An aspartate sits in a loop at the end of an exposed strand of ferrous iron transport protein A from Bacillota, the target here, where it offers a binder both backbone hydrogen bonds and a negative charge. All structures and outcomes below were predicted by a model, and none was tested experimentally.

Target sequence: MGRLRKRKGNAVAAEHKSLADSHVGDRGQISGFSTYEPKKIRKLMSLGIYPGLLIRLLQVFPAYVFQVGFTQFAVDREIAQEIQVTLTADRP

Starting minibinder, 81 residues: DEEFERFEFPVRSEAAREAIFEAAVDFIAKRGSGTSFAFVESPASESGPPDFHFEFYGSPSEEDLIEELEEVLREALERLE

Structure prediction before any mutation:
């Protein structure tokens, strides 16, 4: 039902999107940040958020919550919009 | 002189964990503007059975943020008594 976008109509439907556009239950990997400002990048990395992390999105309201290993990160929508992810199509 | 403060708030039950987590998430939603927290689950290790603790990362320019968060979390725990 909610997987119609995963049909092979183009190369990869979920290769590049922001965490804020993702859905609860999505799994994937942080691929980068949409900002190029060094201060913002350093803030994200000092929080422990950096490219290569394997994530699982747990919640999108009222804030975004995602799991990395044994840690759950909670970020507001502004931060979630700056986190780029490559999601896998592993959903029922 | 770190730009972020780490704040630990240990919890000893799963009910407390859920209450603290909900309170922290609600706090982030109301604050906005680049506010974030890490909620760390510590599995059984050198200090004994598994427990949960909350780690907050805020900037120095938001010093009152830590005090507000701590009060919100403490109030949430009191409601579980």

The starting binder paired its backbone with that strand and loop: binder Thr35, Phe37, Phe39 and Glu41 bonded to target Asp76, Ala74, Gln72 and Phe70, respectively. Its first helix laid Phe21, Val25, Ile28 and Ala29 over a patch including target Pro62, Ala63, Val65 and Ala74. Binder Phe4 and Tyr57 met Lys43 and Leu47 on a target helix. Each round mutated the template, meaning the best binder so far.

## Round 1

Valine 25 to methionine and threonine 35 to lysine together ranked below the template for predicted binding. Helical Val25 had rested on target Pro62, and loop residue Thr35 had paired with target Asp76. The variant could not be placed reliably, leaving the cause unclear, and was dropped.

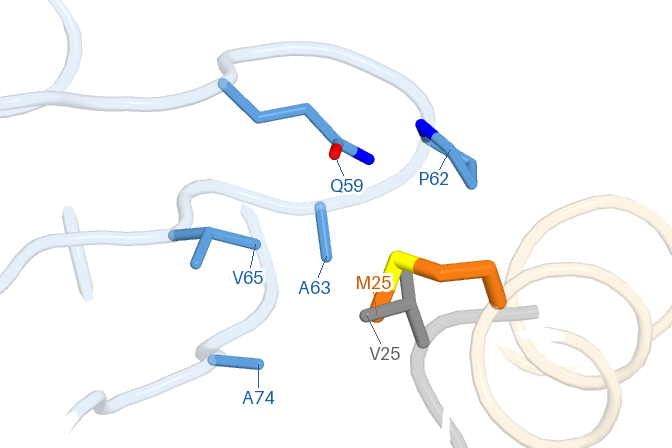
Valine 25 to methionine near target Pro62, Ala63 and Val65, with the old side chain gray, the new orange and the target's residues blue. Throughout, dashed lines are the polar contacts of just the one model drawn; the text follows the consensus of the predictions, so the two can differ.

## Round 2

With phenylalanine 39 to leucine, valine 40 to phenylalanine and proline 43 to arginine, the prediction was that binding might well match the template's. In the binder's strand, Leu39 kept the backbone bond to target Gln72 and the larger Phe40 settled against target Thr71. Binder Arg43 lost proline's faint touch on target Phe70. The template stayed.

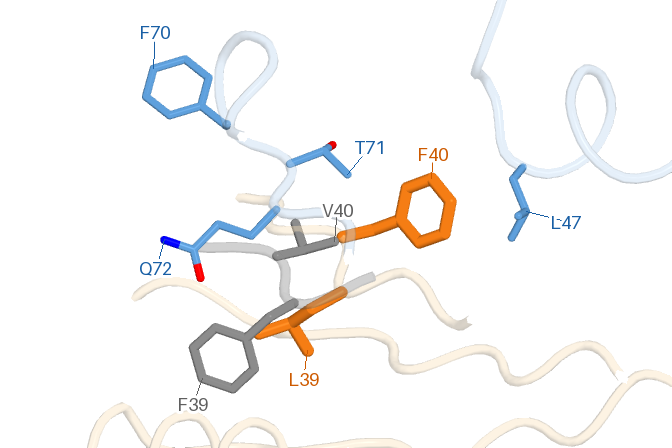
Phenylalanine 39 to leucine and valine 40 to phenylalanine beside target Phe70, Thr71 and Gln72.

## Round 3

Glutamate 41 to glutamine versus the template: predicted binding was about the same. This strand position traded its backbone pairing with target Phe70 for a hydrogen bond to target Gln72, while binder Ser33 lost its bond to target Asp76. The charge seemed dispensable in this pose, but the mutation was not kept.

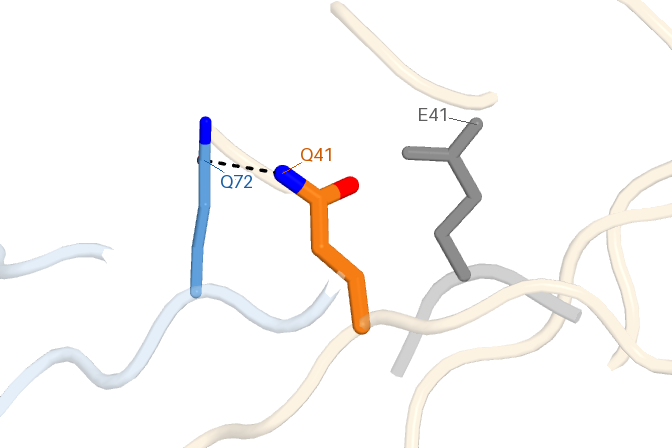
Glutamate 41 to glutamine beside target Gln72, with the old binder overlaid on the new pose.

## Round 4

Benchmarked against the template, glutamate 18 to aspartate, glutamate 41 to isoleucine and tyrosine 57 to asparagine ranked lower for predicted binding and were discarded. No dependable pose emerged. Binder Glu18 had made no lasting contact, so losing Tyr57's packing against target Leu47 or disturbing the strand at Glu41 seemed likelier causes.

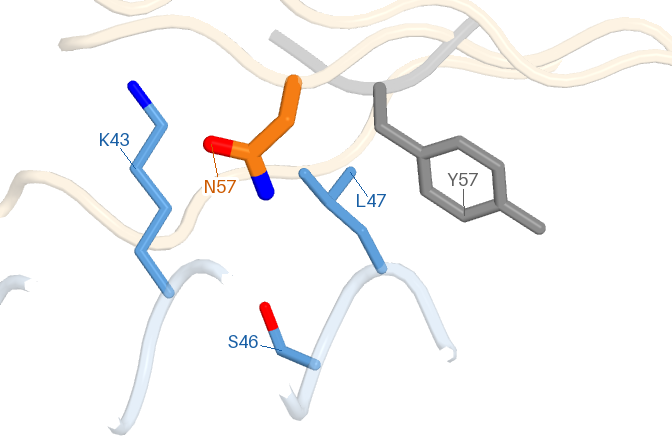
Tyrosine 57 to asparagine near target Lys43, Ser46 and Leu47.

## Round 5

Isoleucine 28 to glutamate with glutamate 41 to isoleucine might well weaken binding, the prediction suggested, and neither was kept. Helical Ile28 had lain against target Ala63, Ala74 and Asp76. A carboxylate would plausibly fit poorly between two alanines and another acid, though the pose was uncertain and the second mutation could have contributed.

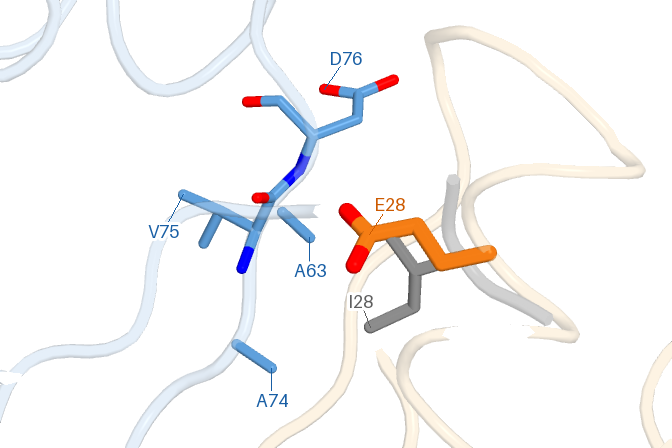
Isoleucine 28 to glutamate, overlaid on the earlier pose, near target Ala63, Ala74 and Asp76.

## Round 6

Serine 36 to glycine versus the template: the variant was predicted to bind tighter and became the template. In the binder's loop, serine had pressed against target Val75, whereas glycine only grazed target Leu47, Ala74, Val75 and Ile79. Removing the side chain may have relieved crowding or let the backbone bend more comfortably along the target.

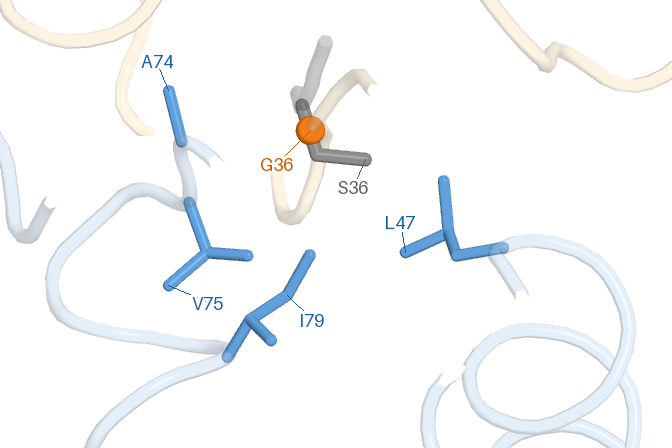
Serine 36 to glycine among target Leu47, Ala74, Val75 and Ile79.

## Round 7

Alanine 29 to leucine, glycine 34 to phenylalanine and tyrosine 57 to valine ranked about level with the template for predicted binding and were not adopted. Binder Leu29 still met target Pro62, and binder Val57 reached target Lys43, Ser46 and Leu47. Binder positions 33 to 35, however, lost their hydrogen bonds to target Asp76. Added packing may have offset lost bonding.

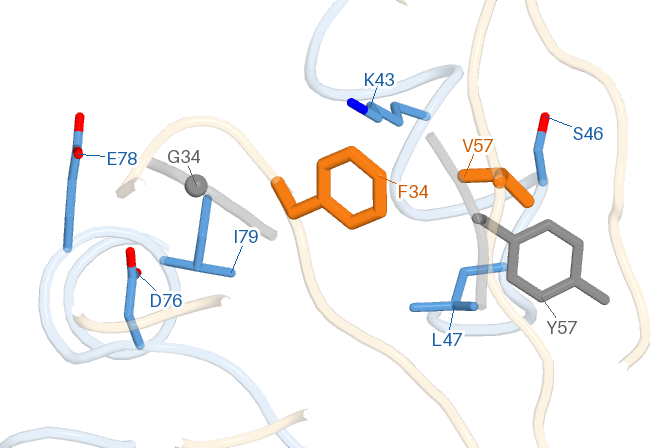
Tyrosine 57 to valine and glycine 34 to phenylalanine near target Lys43, Leu47 and Asp76.

## Round 8

Taken together, valine 25 to tryptophan, glycine 32 to lysine and glutamate 62 to aspartate were expected to weaken binding greatly, so the template stayed. The variant had no trustworthy pose. Tryptophan may have been too bulky for valine's place against target Pro62 and Ala63, and shortening binder Glu62 may have broken its salt bridge to target Lys43.

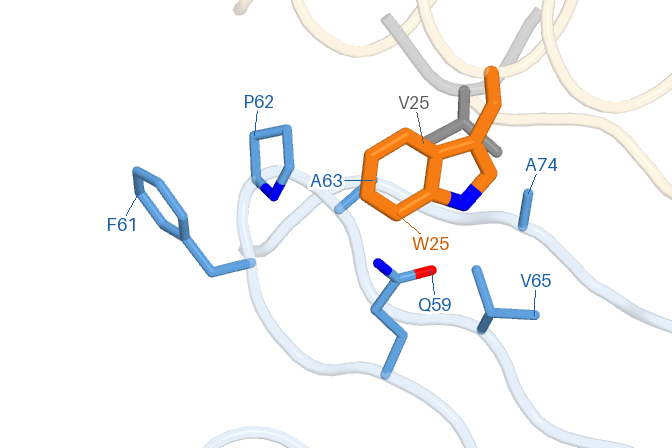
Valine 25 to tryptophan near target Phe61, Pro62 and Ala63.

## Round 9

Glycine 34 to lysine, threonine 35 to tyrosine and phenylalanine 37 to threonine versus the template: predicted binding was far weaker, and all were dropped. Binder position 34 kept its backbone bond to target Lys43 but lost those to Asp76 and Glu78. Binder positions 35 and 37 stopped pairing with target Asp76 and Ala74. This unfastening of the loop probably explained the fall.

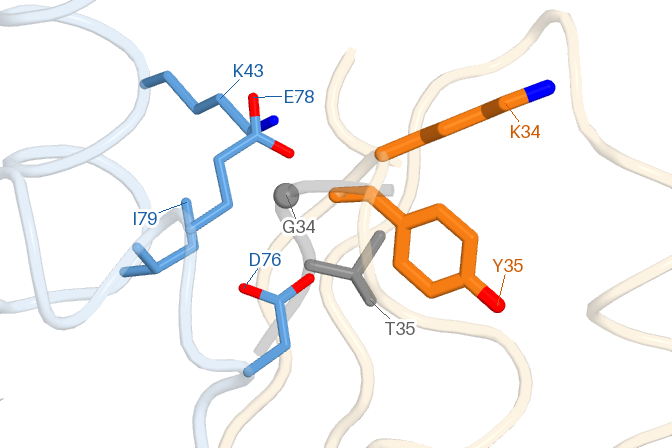
Glycine 34 to lysine and threonine 35 to tyrosine near target Lys43, Asp76 and Glu78.

## Round 10

Against the template, glutamate 3 to phenylalanine, threonine 35 to aspartate and glycine 58 to glutamate ranked higher for predicted binding and were carried forward. Binder loop residues Asp35 and Glu58 each gained a salt bridge to target Lys43, while binder Phe3 made no stable contact. Asp35 also retained threonine's bonds to target Asp76. Attraction to the lysine presumably outweighed repulsion between the two aspartates, though no mutation was tested separately.

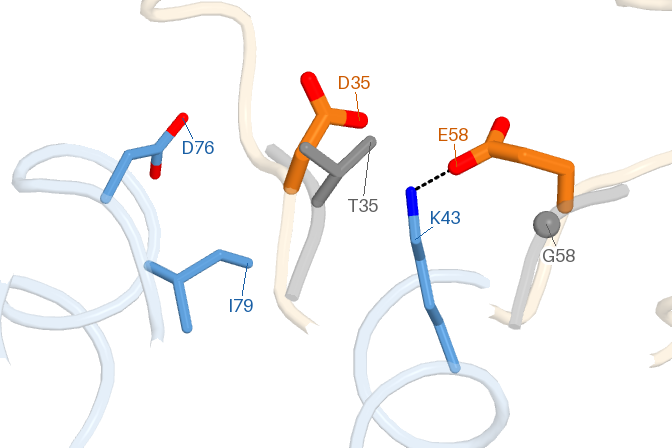
Threonine 35 to aspartate and glycine 58 to glutamate near target Lys43, Asp76 and Ile79.

## Round 11

A variant with alanine 15 to glutamate, phenylalanine 37 to tyrosine and phenylalanine 39 to isoleucine was expected to bind far less tightly than the template and was discarded. The binder shifted, and its positions 37 and 39 lost their backbone pairing with target Ala74 and Gln72, a likely cause. Binder position 15 made no consistent contact before or after.

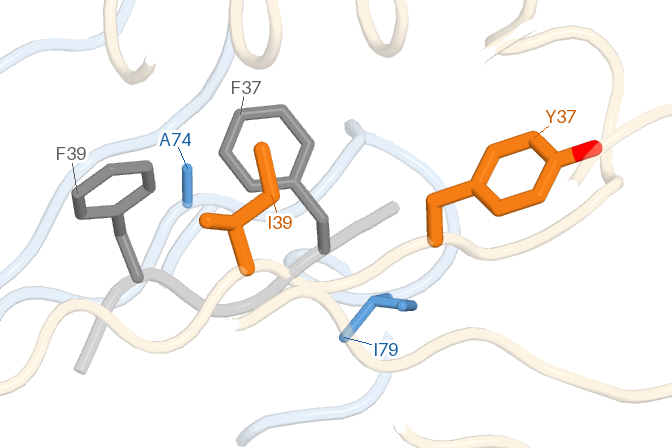
Phenylalanine 37 to tyrosine and phenylalanine 39 to isoleucine near target Ala74 and Ile79, with the old binder overlaid on the new pose.

## Round 12

Lysine 30 to glutamate, histidine 53 to arginine and glutamate 55 to serine versus the template: the variant was predicted to bind tighter and replaced it. On the binder's third strand, Ser55 nestled against target Leu47, which glutamate had only skimmed, and Arg53 began to brush target Ser46 and Leu47. Binder position 30 stayed out of contact. A small neutral residue may have suited the leucine better than an acid did.

The pose also moved, sliding the strand pairing by two residues: binder Phe37 now bonded to target Asp76, and binder Phe39 to target Ala74.

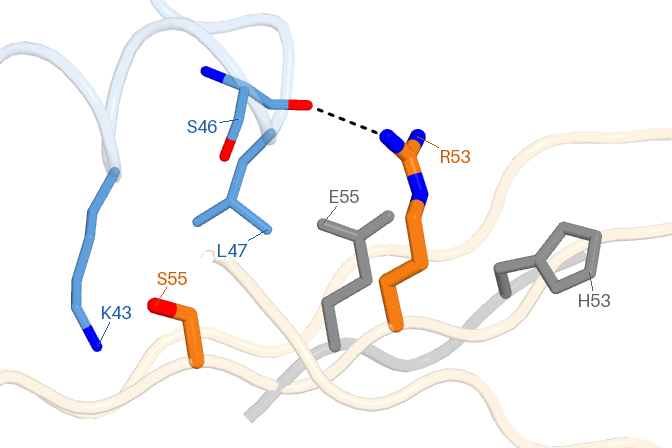
Glutamate 55 to serine and histidine 53 to arginine near target Ser46 and Leu47, with the old binder overlaid on the new pose.

## Round 13

Phenylalanine 39 to tyrosine ranked far below the template for predicted binding and was rejected. This strand residue kept its backbone bond to target Ala74 and added packing there. Elsewhere, binder Phe21 left target Phe73, and binder Asp35 and Gly36 lost their bonds to target Glu78. Accommodating one extra hydroxyl apparently disturbed the wider interface.

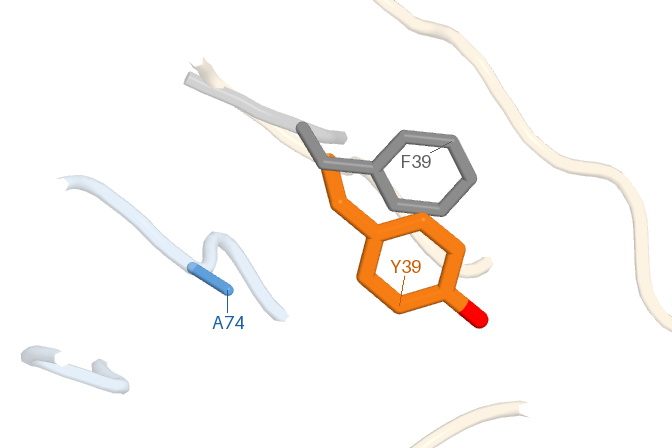
Phenylalanine 39 to tyrosine beside target Ala74.

## Round 14

Aspartate 35 to glycine with phenylalanine 37 to tyrosine might well tighten binding, according to the prediction, and both entered the template. Binder Asp35, no longer bridging to target Lys43, had bonded to target Glu78; glycine bonded to target Asp76 instead. Binder Tyr37 preserved phenylalanine's contacts with that aspartate. Removing a negative charge near two target acids was a plausible benefit, though it was not isolated.

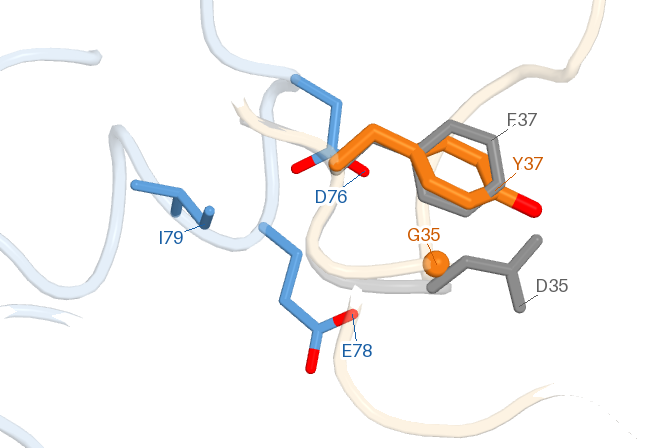
Phenylalanine 37 to tyrosine and aspartate 35 to glycine near target Asp76, Glu78 and Ile79.

## Round 15

Aspartate 1 to serine, glycine 32 to glutamate and glutamate 41 to leucine versus the template: predicted binding was much weaker, and none was kept. Binder Leu41 maintained the backbone pairing with target Gln72, position 32 lost a light touch on target Asp76, and position 1 remained unengaged. Binder Phe3, by now resting on target Arg42, Lys43 and Ser46, came away. The contacts did not reveal which mutation was responsible.

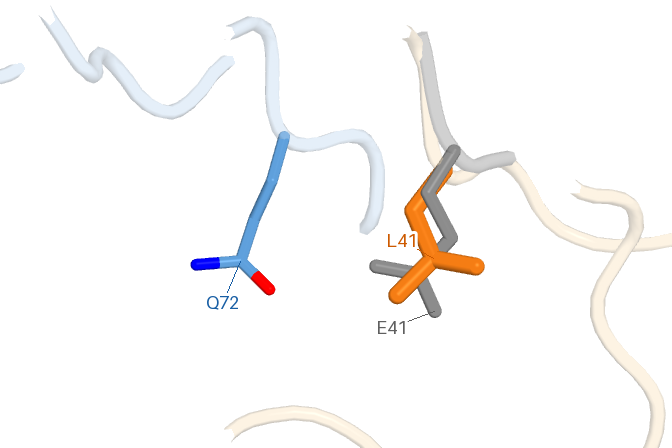
Glutamate 41 to leucine beside target Gln72.

## Round 16

Benchmarked against the template, alanine 29 to glycine, glutamate 41 to leucine and phenylalanine 56 to proline ranked far lower for predicted binding and were dropped. Binder Leu41 still paired with target Gln72, but helical Gly29 scarcely reached target Pro62. Binder position 56 lost its backbone bond to target Lys43, perhaps because proline constrains a loop and lacks an amide hydrogen.

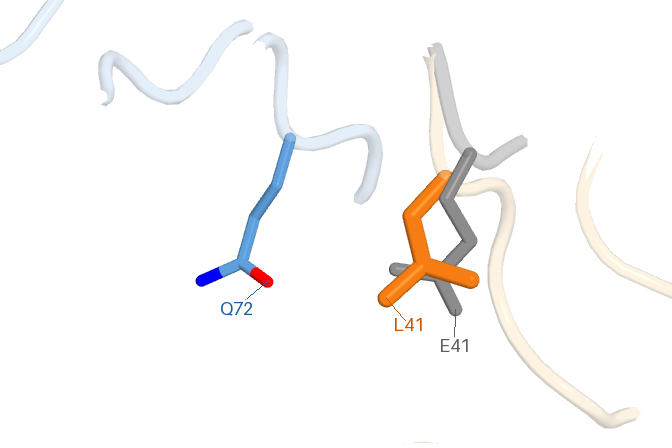
Glutamate 41 to leucine near target Gln72.

## Round 17

Taken alone, isoleucine 28 to valine was expected to weaken binding sharply, and the template stood. Packing at this helix position moved from target Ala74 and Asp76 to Val75 and Asp76. Binder Phe21 lost target Phe73, and binder Tyr57 no longer lay against target Glu82. Isoleucine's extra carbon seemed to help seat the whole binder.

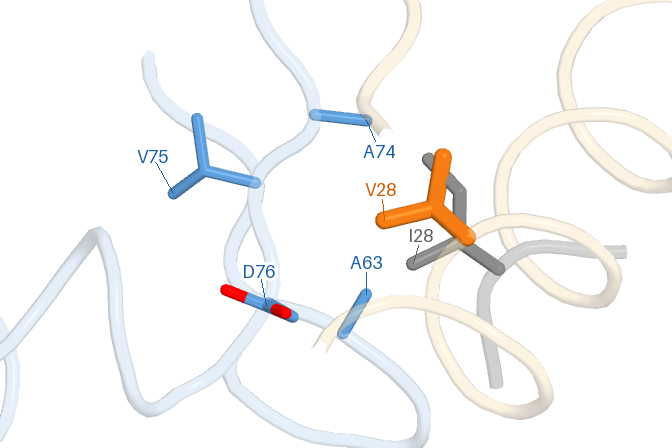
Isoleucine 28 to valine among target Ala63, Ala74, Val75 and Asp76.

## Round 18

Isoleucine 28 to valine plus glutamate 41 to leucine versus the template: predicted binding was far weaker, and both were discarded. Binder Val28 held no lasting contact, although Leu41 stayed paired with target Gln72. Binder Phe3 slid from target Arg42 and Ser46 to Leu47 and Ile79. Valine alone had already been costly, so leucine's share remained unclear.

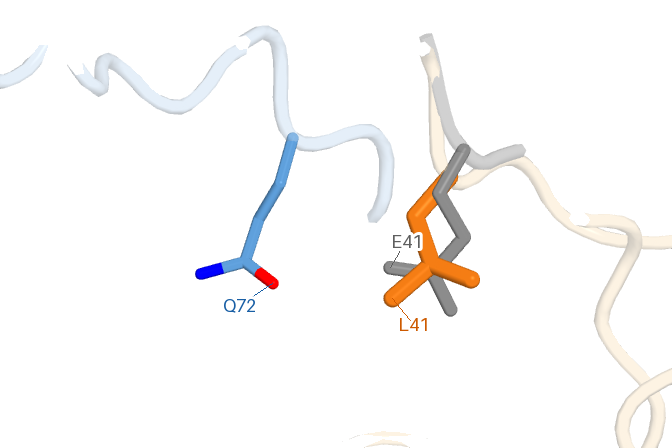
Glutamate 41 to leucine with target Gln72.

## Round 19

Phenylalanine 4 to valine, phenylalanine 39 to isoleucine and leucine 80 to alanine ranked far below the template for predicted binding and were not kept. Binder Val4 lost the ring's packing against target Ser46 and Leu47, while binder Ile39 still paired with target Ala74. Binder position 80 lay off the interface. Lost aromatic bulk may have mattered, as might changes within the binder's fold.

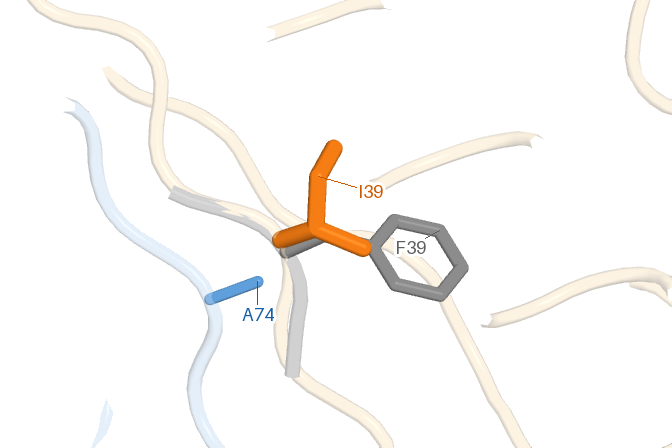
Phenylalanine 39 to isoleucine beside target Ala74.

## What the predictions favored

The best design came from round 14 and ranked far above the start for predicted binding. Its new residues were Phe3, Glu30, Gly35, Gly36, Tyr37, Arg53, Ser55 and Glu58.

Final sequence: DEFFERFEFPVRSEAAREAIFEAAVDFIAERGSGGGYAFVESPASESGPPDFRFSFYESPSEEDLIEELEEVLREALERLE

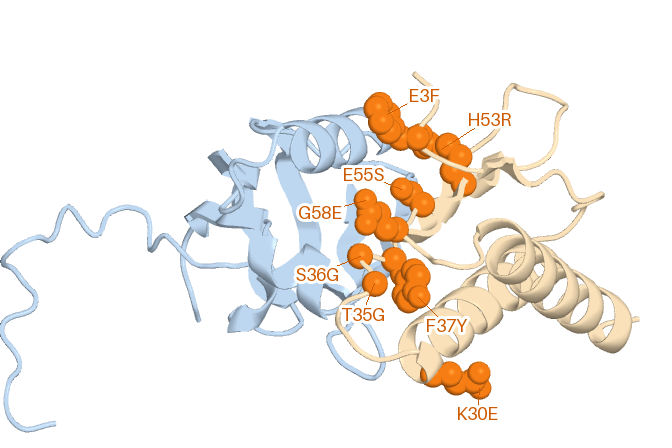
The whole final complex, with the target pale blue, the binder pale orange and side chains that differ from the start as orange spheres.

The predictions favored backbone pairing from binder Tyr37, Phe39 and Glu41 to target Asp76, Ala74 and Gln72. Just before this stretch, glycines at binder positions 35 and 36 suited the acidic surface of target Asp76 and Glu78.

Hydrophobic packing flanked the pairing. Binder Phe21 covered target Val65 and Gln72 to Ala74, binder Ile28 met target Ala74 and Asp76, and the binder's compact Val25 and Ala29 lay on target Pro62. Along the target helix bearing Lys43 and Leu47, the favored design placed aromatic Phe3, Phe4 and Tyr57, a small Ser55, and Arg53 bonded to the leucine's backbone.

The predictions argued most clearly against shortening binder Ile28 or adding a hydroxyl to binder Phe39. With less certainty, since these mutations came in combinations, they disfavored larger residues at binder position 25, aliphatic residues at 41, proline at 56 and loss of the ring at 4, along with changes that undid the backbone pairing with the target's strand.